Designing a minibinder against a four helix bundle

A phenylalanine on a loop near the target's N-terminus offers a binder an aromatic ring amid a run of lysines. The rest of the site, on a bacterial four helix bundle protein, is largely helical.

Target sequence: MDEKFKKSLIAQKSYEFALKVIRVLKLLDKDSANLILIRQLIRSVTSIGANIEEALGSNSKKEFIHNMNIAKKEARESLYWLRLLRDLNPKDMGKFEELLLEAEEIVRILTKIVKTSGNNQGLRTNNL

Starting binder, 64 residues: MDFLRSDPDFAVANILTRLGVYGNEDATPEEILAVLREFLEENGVEDPEEYISVGRRQLAELAR

Predicted complex (target, then binder):
Amino acid sequence: MDEKFKKSLIAQKSYEFALKVIRVLKLLDKDSANLILIRQLIRSVTSIGANIEEALGSNSKKEFIHNMNIAKKEARESLYWLRLLRDLNPKDMGKFEELLLEAEEIVRILTKIVKTSGNNQGLRTNNL
Amino acid sequence: MDFLRSDPDFAVANILTRLGVYGNEDATPEEILAVLREFLEENGVEDPEEYISVGRRQLAELAR
């Protein structure tokens, strides 16, 4: 098997992304607003990969889509917390730019996975 | 691999996710379909053609 196909890219991306986010969060001033947002972001960003792993271990279409949708929701929530932290910490703004792009990419990848796994004949999920 | 006994769209999407296809800018459709076939054969799927057909359709949907 070609080396570029050896393991799940999205699982690897989400794991590395969580580490990258946490490393940046360690550098922020620890005022009360930052501490609250840091806690929220650590929870959401670590949940992305956890739900991808649950999806990969599933044996039903319903479970796979459910867990991938949770991962996508957590990625979108992480994106929101990252924006707040960037805007509240202007001296650190450059540290957030790559993270924001990575979060957006993760959301796009998870959206594609959900689209192809549920698209063939089922009920539409376009408003969910 | 119990997911191989279920809905072909789910099975292929799960396989493509496991193989790192989504977000892989270095992979061509032909390379992806070849590795999908290899995965199916290694996991005992005797007639992979339905799954290959599904994979081709899913890759075409991603290109839109």
């Amino acid at each position: 098997m070609d080396e570029k196909f050896k393991k799940s890219l999205i699982a690897q991306k989400s794991y590395e992304f969580a580490l990258k986010v946490i490393r940046v969060l360690k550098l922020l001033d620890k005022d009360s607003a930052n501490l609250i947002l840091i806690r929220q972001l650590i929870r959401s960003v670590t949940s992305i990969g956890a739900n991808i792993e649950e999806a990969l271990g599933s044996n039903s279409k319903k479970e796979f889509i459910h867990n991938m949708n949770i991962a996508k929701k957590e990625a979108r929530e992480s994106l929101y917390w990252l924006r707040l932290l960037r805007d509240l910490n202007p001296k650190d703004m450059g540290k957030f730019e790559e993270l924001l792009l990575e979060a957006e990419e993760i959301v796009r990848i998870l959206t594609k996975i959900v689209k192809t796994s549920g698209n063939n004949q089922g009920l539409r999920t376009n408003n969910l | 691999m119990d997911f191989l006994r279920s809905d072909p769209d789910f099975a292929v999407a799960n396989i493509l996710t496991r193989l790192g296809v989504y977000g892989n800018e270095d992979a061509t459709p032909e390379e992806i379909l070849a590795v999908l076939r290899e995965f199916l054969e290694e996991n005992g799927v005797e007639d992979p053609e339905e799954y290959i057909s599904v994979g081709r359709r899913q890759l075409a949907e991603l290109a839109r």

That ring is the target's F5. Each mutant alters the parent, the best binder so far, and its mutations are kept only where stated. All structures and binding effects here come from computation rather than measurement.

What does F10I+R64Y do, when binder F10 rests against target N59, S60, K61 and F64, and R64 lies near the like-charged target K115? It ranks far lower, with no reliable bound arrangement. Isoleucine may be a poor substitute for a flat ring, though either mutation could be responsible.

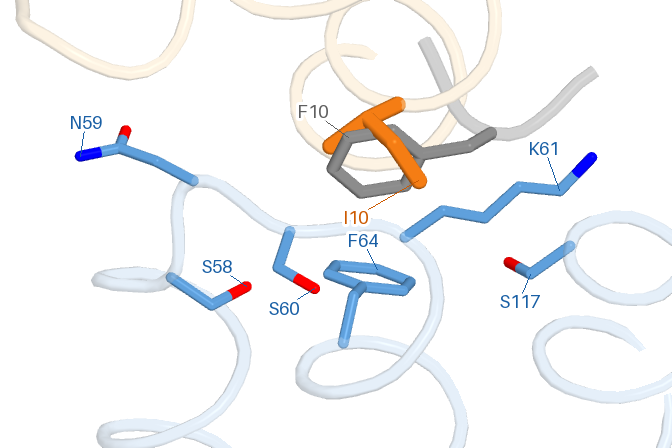
F10I is shown with target S58 to K61, F64 and S117, with the old side chain gray, the new one orange and target residues blue. The close-ups each come from a single predicted structure, whose polar contacts are dashed; a bond that most other predictions lack is treated as absent in the text.

Binder D9 hydrogen-bonds to target N120 and D26's backbone to K4, while G20 and E61 only graze the target. How does D9H+G20D+D26Y+E61H fare? The predicted effect is negative, and the docking is uncertain. Aspartate might crowd the loop where glycine fits.

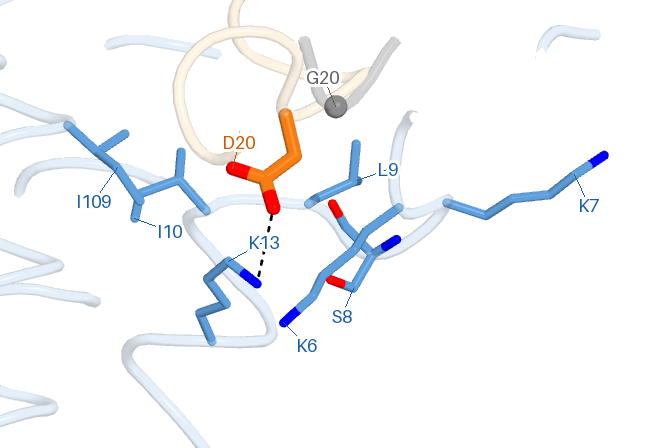
G20D is shown beside target K6 to I10.

What about F10E+E38V, which changes the ring beside target F64 and a helix 2 glutamate hydrogen-bonded to target M1's backbone? It is predicted to be very damaging. No dependable complex emerges, but a charge plausibly suits F64 poorly.

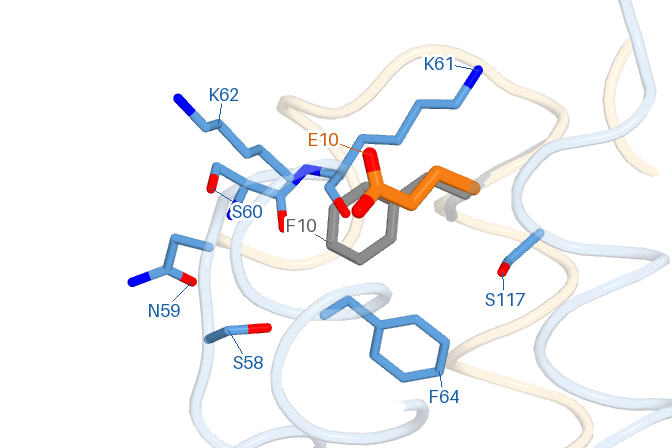
F10E is overlaid on the parent's pose near target S60, K61 and F64.

Two binder loop residues come next: D7 forms a salt bridge with target K61, and Y22 lies against target K112, I113 and T116, hydrogen-bonding to T116. What follows from D7S+Y22L? Predicted affinity is far lower, and the binder's placement is unresolved. Losing the charge pair, the ring or both could explain it.

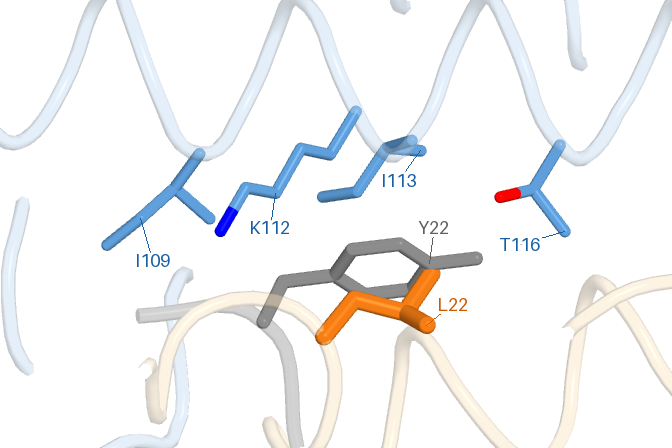
Y22L is shown with target I109, K112, I113 and T116.

How does D26S+E38Q affect a parent that uses these positions to hydrogen-bond to target K4 and M1? It is predicted to be tolerated, ranking about level. S26 only brushes K4 and Q38 makes no lasting contact, so both bonds seem dispensable.

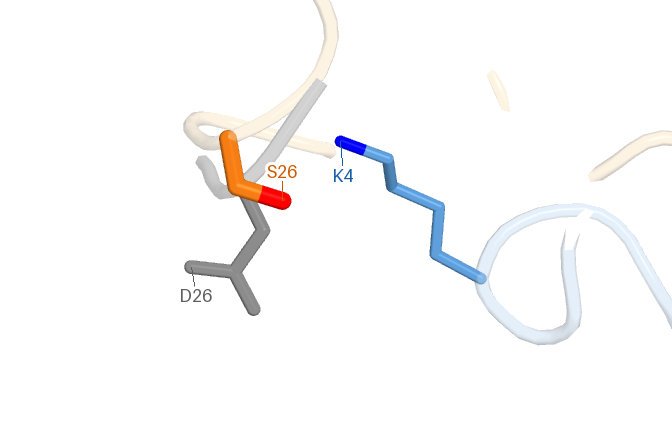
D26S is shown beside target K4.

What happens with F10N+G23Y, which replaces the ring at target F64 and a loop glycine that skims target L9 and I109? The mutant ranks far lower and has no convincing pose. A small polar amide probably cannot cover F64, although the added tyrosine might also clash.

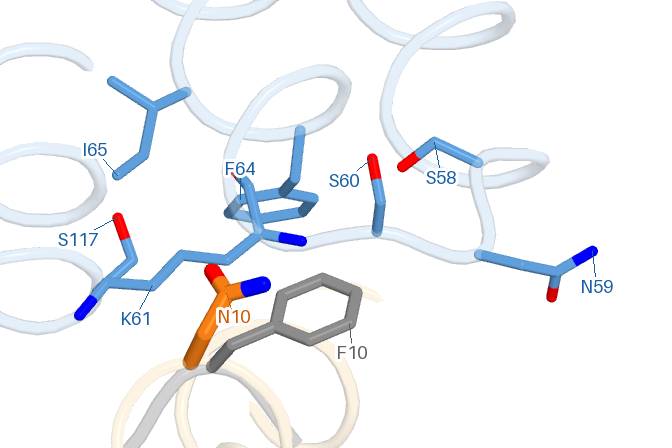
F10N is overlaid on the parent's pose near target K61, F64 and I65.

Binder E31 pairs with target K4 and touches F5, but sits near the target's acidic D2; binder L62 contacts target K112 and T116. Where does E31M+L62K rank? It ranks lower, without a settled interface. Removing a salt bridge and placing lysine beside K112 are both plausible costs.

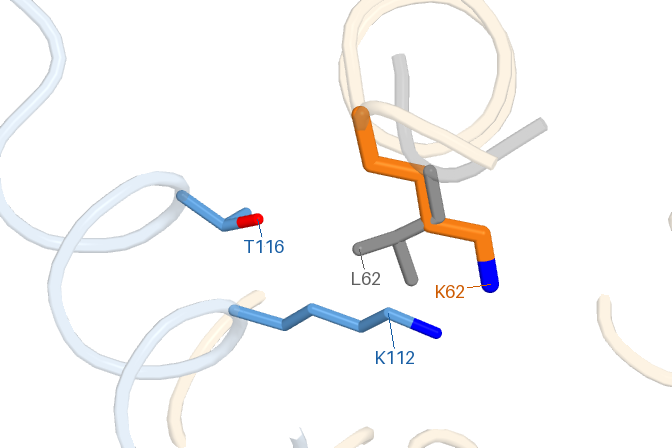
L62K is shown with target K112 and T116.

What comes of D7N+A27G+E31T+I32E, which alters the partner of target K61 and three residues around target F5? It is predicted to weaken binding greatly. The geometry is uncertain, but the mutant probably loses salt bridges while making F5's shelter less hydrophobic.

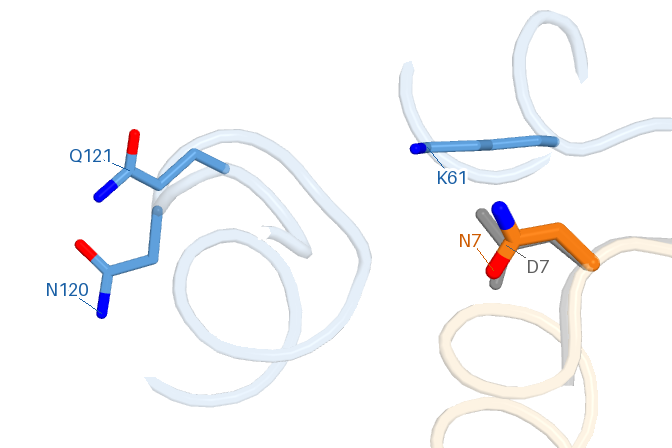
D7N is shown with target K61, N120 and Q121.

How does Y22S+R64Q do, changing the ring on target I113 and the arginine near target K115? The predicted effect is strongly negative, with no trustworthy pose. Any relief of repulsion is apparently outweighed, perhaps because serine covers so little surface.

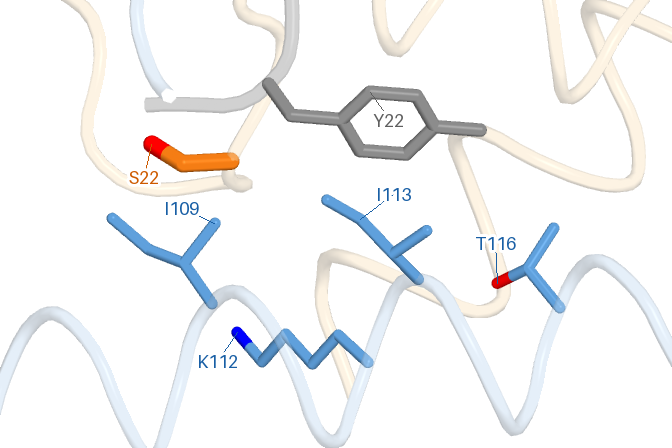
Y22S is shown with target I109, K112, I113 and T116.

And Y22F+D26E, at positions that hydrogen-bond to target T116 and K4? Predicted affinity is essentially unchanged. F22 still meets target K112, I113 and T116, and E26 leans on K4, both without their hydrogen bonds. Binder A13 gains contact with T116 as L62 loses it. The ring at position 22 seems to matter more than its hydroxyl.

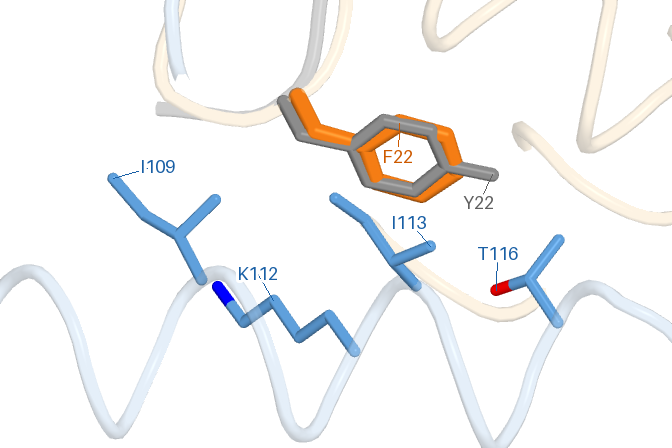
Y22F is shown with target I109, K112, I113 and T116.

What does D9E+F10M+I32L+E38H do at positions touching target N120, F64, F5 and M1, respectively? It is predicted to be highly damaging, leaving the complex ill-defined. Flexible methionine may not replace a ring despite being hydrophobic, though the accompanying mutations cloud that reading.

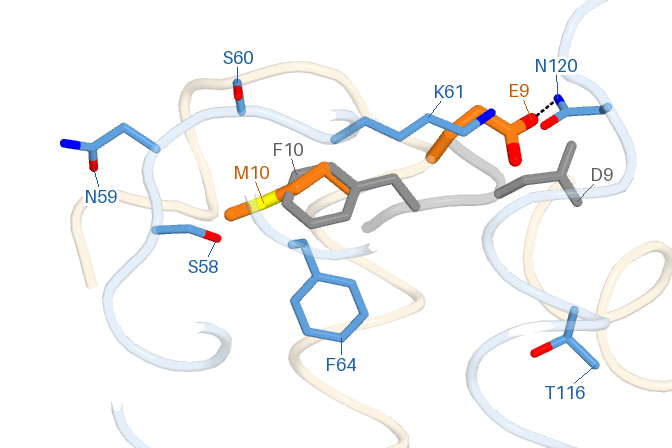
F10M and D9E are shown near target K61, F64, T116 and N120.

How does D9Q+F10Y compare, given that these helix 1 residues hydrogen-bond to target N120 and cover target F64? It ranks higher and becomes the parent. Q9 now touches target G118, while Y10 stays against S60, K61 and F64 and hydrogen-bonds to the target's backbone at S58. Tyrosine plausibly suits a hydrophobic patch with a polar rim, but either mutation could supply the gain.

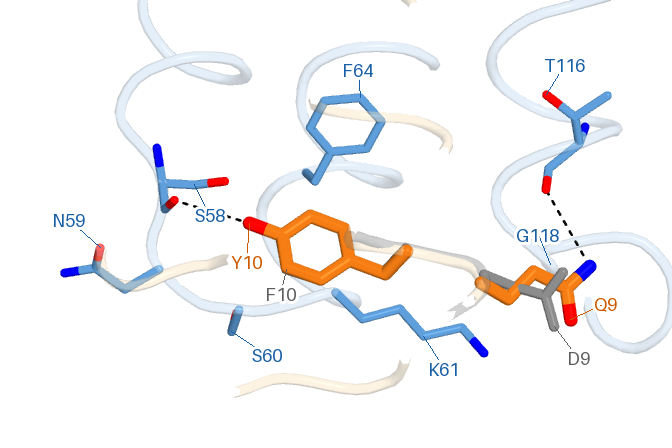
F10Y and D9Q are shown near target S58, K61, F64 and G118.

Binder T17 touches target L56 and bonds through its backbone to S8, and L19 contacts target M1 and F5. What if both change along with the new pair, in Q9E+Y10F+T17A+L19F? Predicted affinity is much lower, and no clear pose remains. Phenylalanine already serves at position 10 in the starting binder, so the other mutations probably contribute.

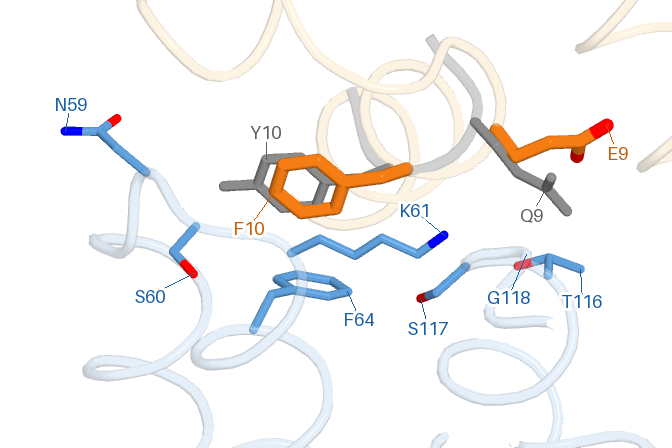
Y10F and Q9E are shown near target K61, F64 and G118.

Binder D26 bonds to target K4, I32 touches F5, and E38 and Q58 bond to the target's backbone at M1 and T116. What does D26E+I32T+E38R+Q58I yield? It is predicted to strengthen binding greatly, and all four mutations carry forward. R38 forms a salt bridge with target D2, while E26, T32 and I58 rest on K4, F5 and T116. The charge pair and nonpolar contact with T116 may explain the gain, which comes despite losing the Y10 bond to S58, the T17 bond to S8 and L19's contact with M1.

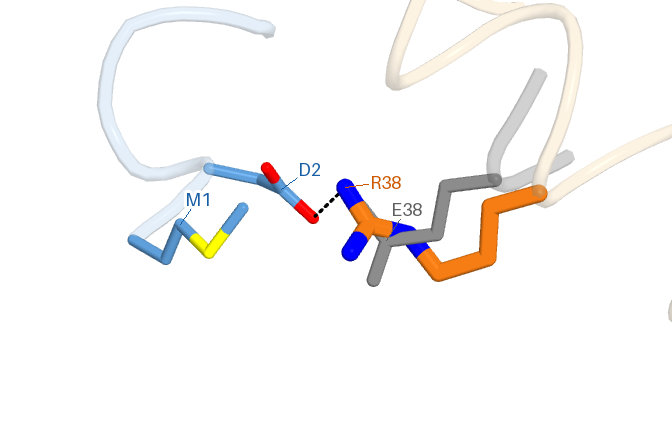
E38R is shown with target M1 and D2.

Binder F3 scarcely reaches target N59, and E61 only skirts target K115 and T116. What is the effect of F3Y+E61K? The mutant ranks lower. Neither new residue holds a contact, although binder R18 gains one with target L56. The contacts explain little, but repulsion from K115 is possible.

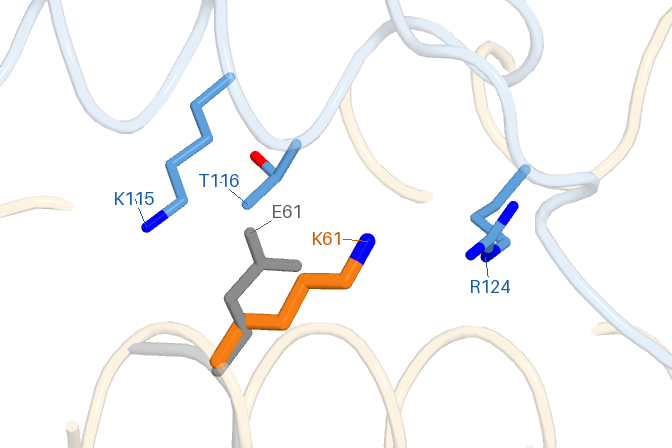
E61K is shown with target K115, T116 and R124.

What about D7S+N24T+V35I+R64S, where the old residues respectively pair with target K61, bond to K4's backbone, touch F5 and approach K115? The predicted effect is sharply negative, with no reliable docking. Loss of D7 again accompanies a large drop, suggesting its salt bridge matters, though it never changes alone.

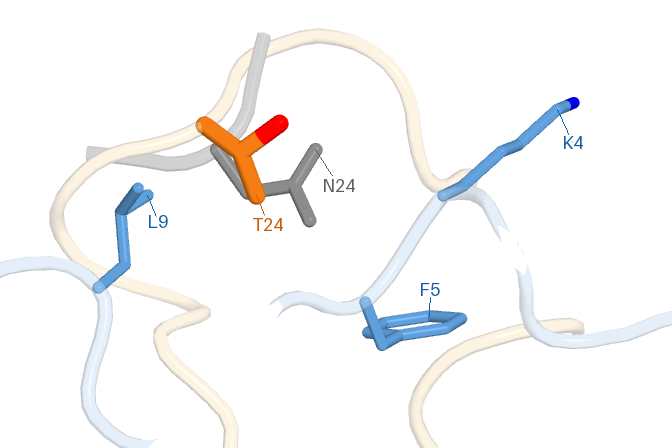
N24T is overlaid on the parent's pose near target K4, F5 and L9.

Binder T17 touches target L56, while I52 in helix 3 has no stable target contact. How does T17V+I52L fare? It is predicted to be advantageous, and both mutations are kept. V17 reaches target L56, M68 and I113, whereas L52 stays off the interface. Trading a hydroxyl for a methyl probably suits this hydrophobic patch, though L52 could act through the fold.

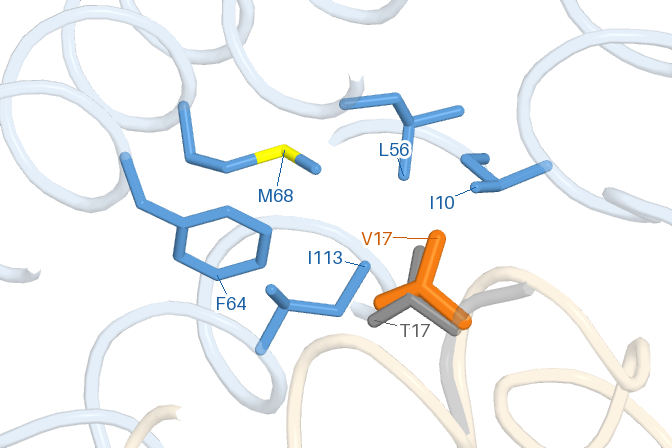
T17V is shown with target I10, L56, F64, M68 and I113.

This mutant is the best overall. It carries D9Q+F10Y+T17V+D26E+I32T+E38R+I52L+Q58I, ranks far higher than the starting binder and has a confidently predicted interface.

Final binder: MDFLRSDPQYAVANILVRLGVYGNEEATPEETLAVLRRFLEENGVEDPEEYLSVGRRILAELAR

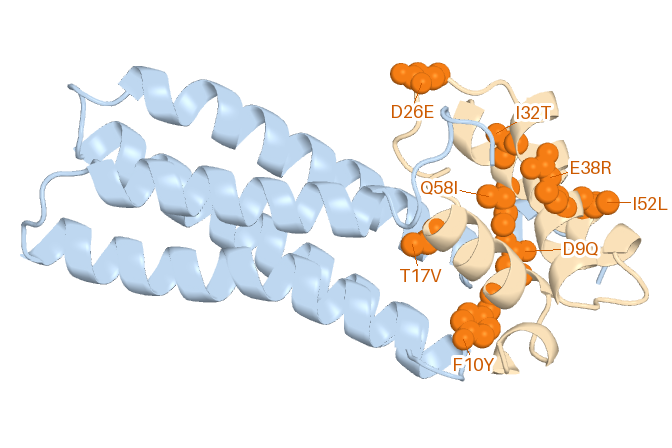
The final complex is shown with the target pale blue, the binder pale orange and side chains that differ from the start as orange spheres.

The predictions favor a binder with two aromatic anchors: position 10 against target S60, K61 and F64, and position 22 against target K112 and I113. Tyrosine or phenylalanine serves at either. They also favor aliphatic side chains at 17, facing target L56, M68 and I113, and at 58, facing T116. Acidic residues at binder positions 7, 31 and 61 complement target K61, K4 and K115, while binder V21, A27, T32 and V35 surround target F5.

Positions 26 and 38 appear more permissive, and R38's salt bridge is absent from the final model. The changes to avoid are removing either ring, neutralizing or reversing those acids, and putting a charge at 32 or a lysine at 62. Because every mutant combines mutations, each of these preferences remains an inference.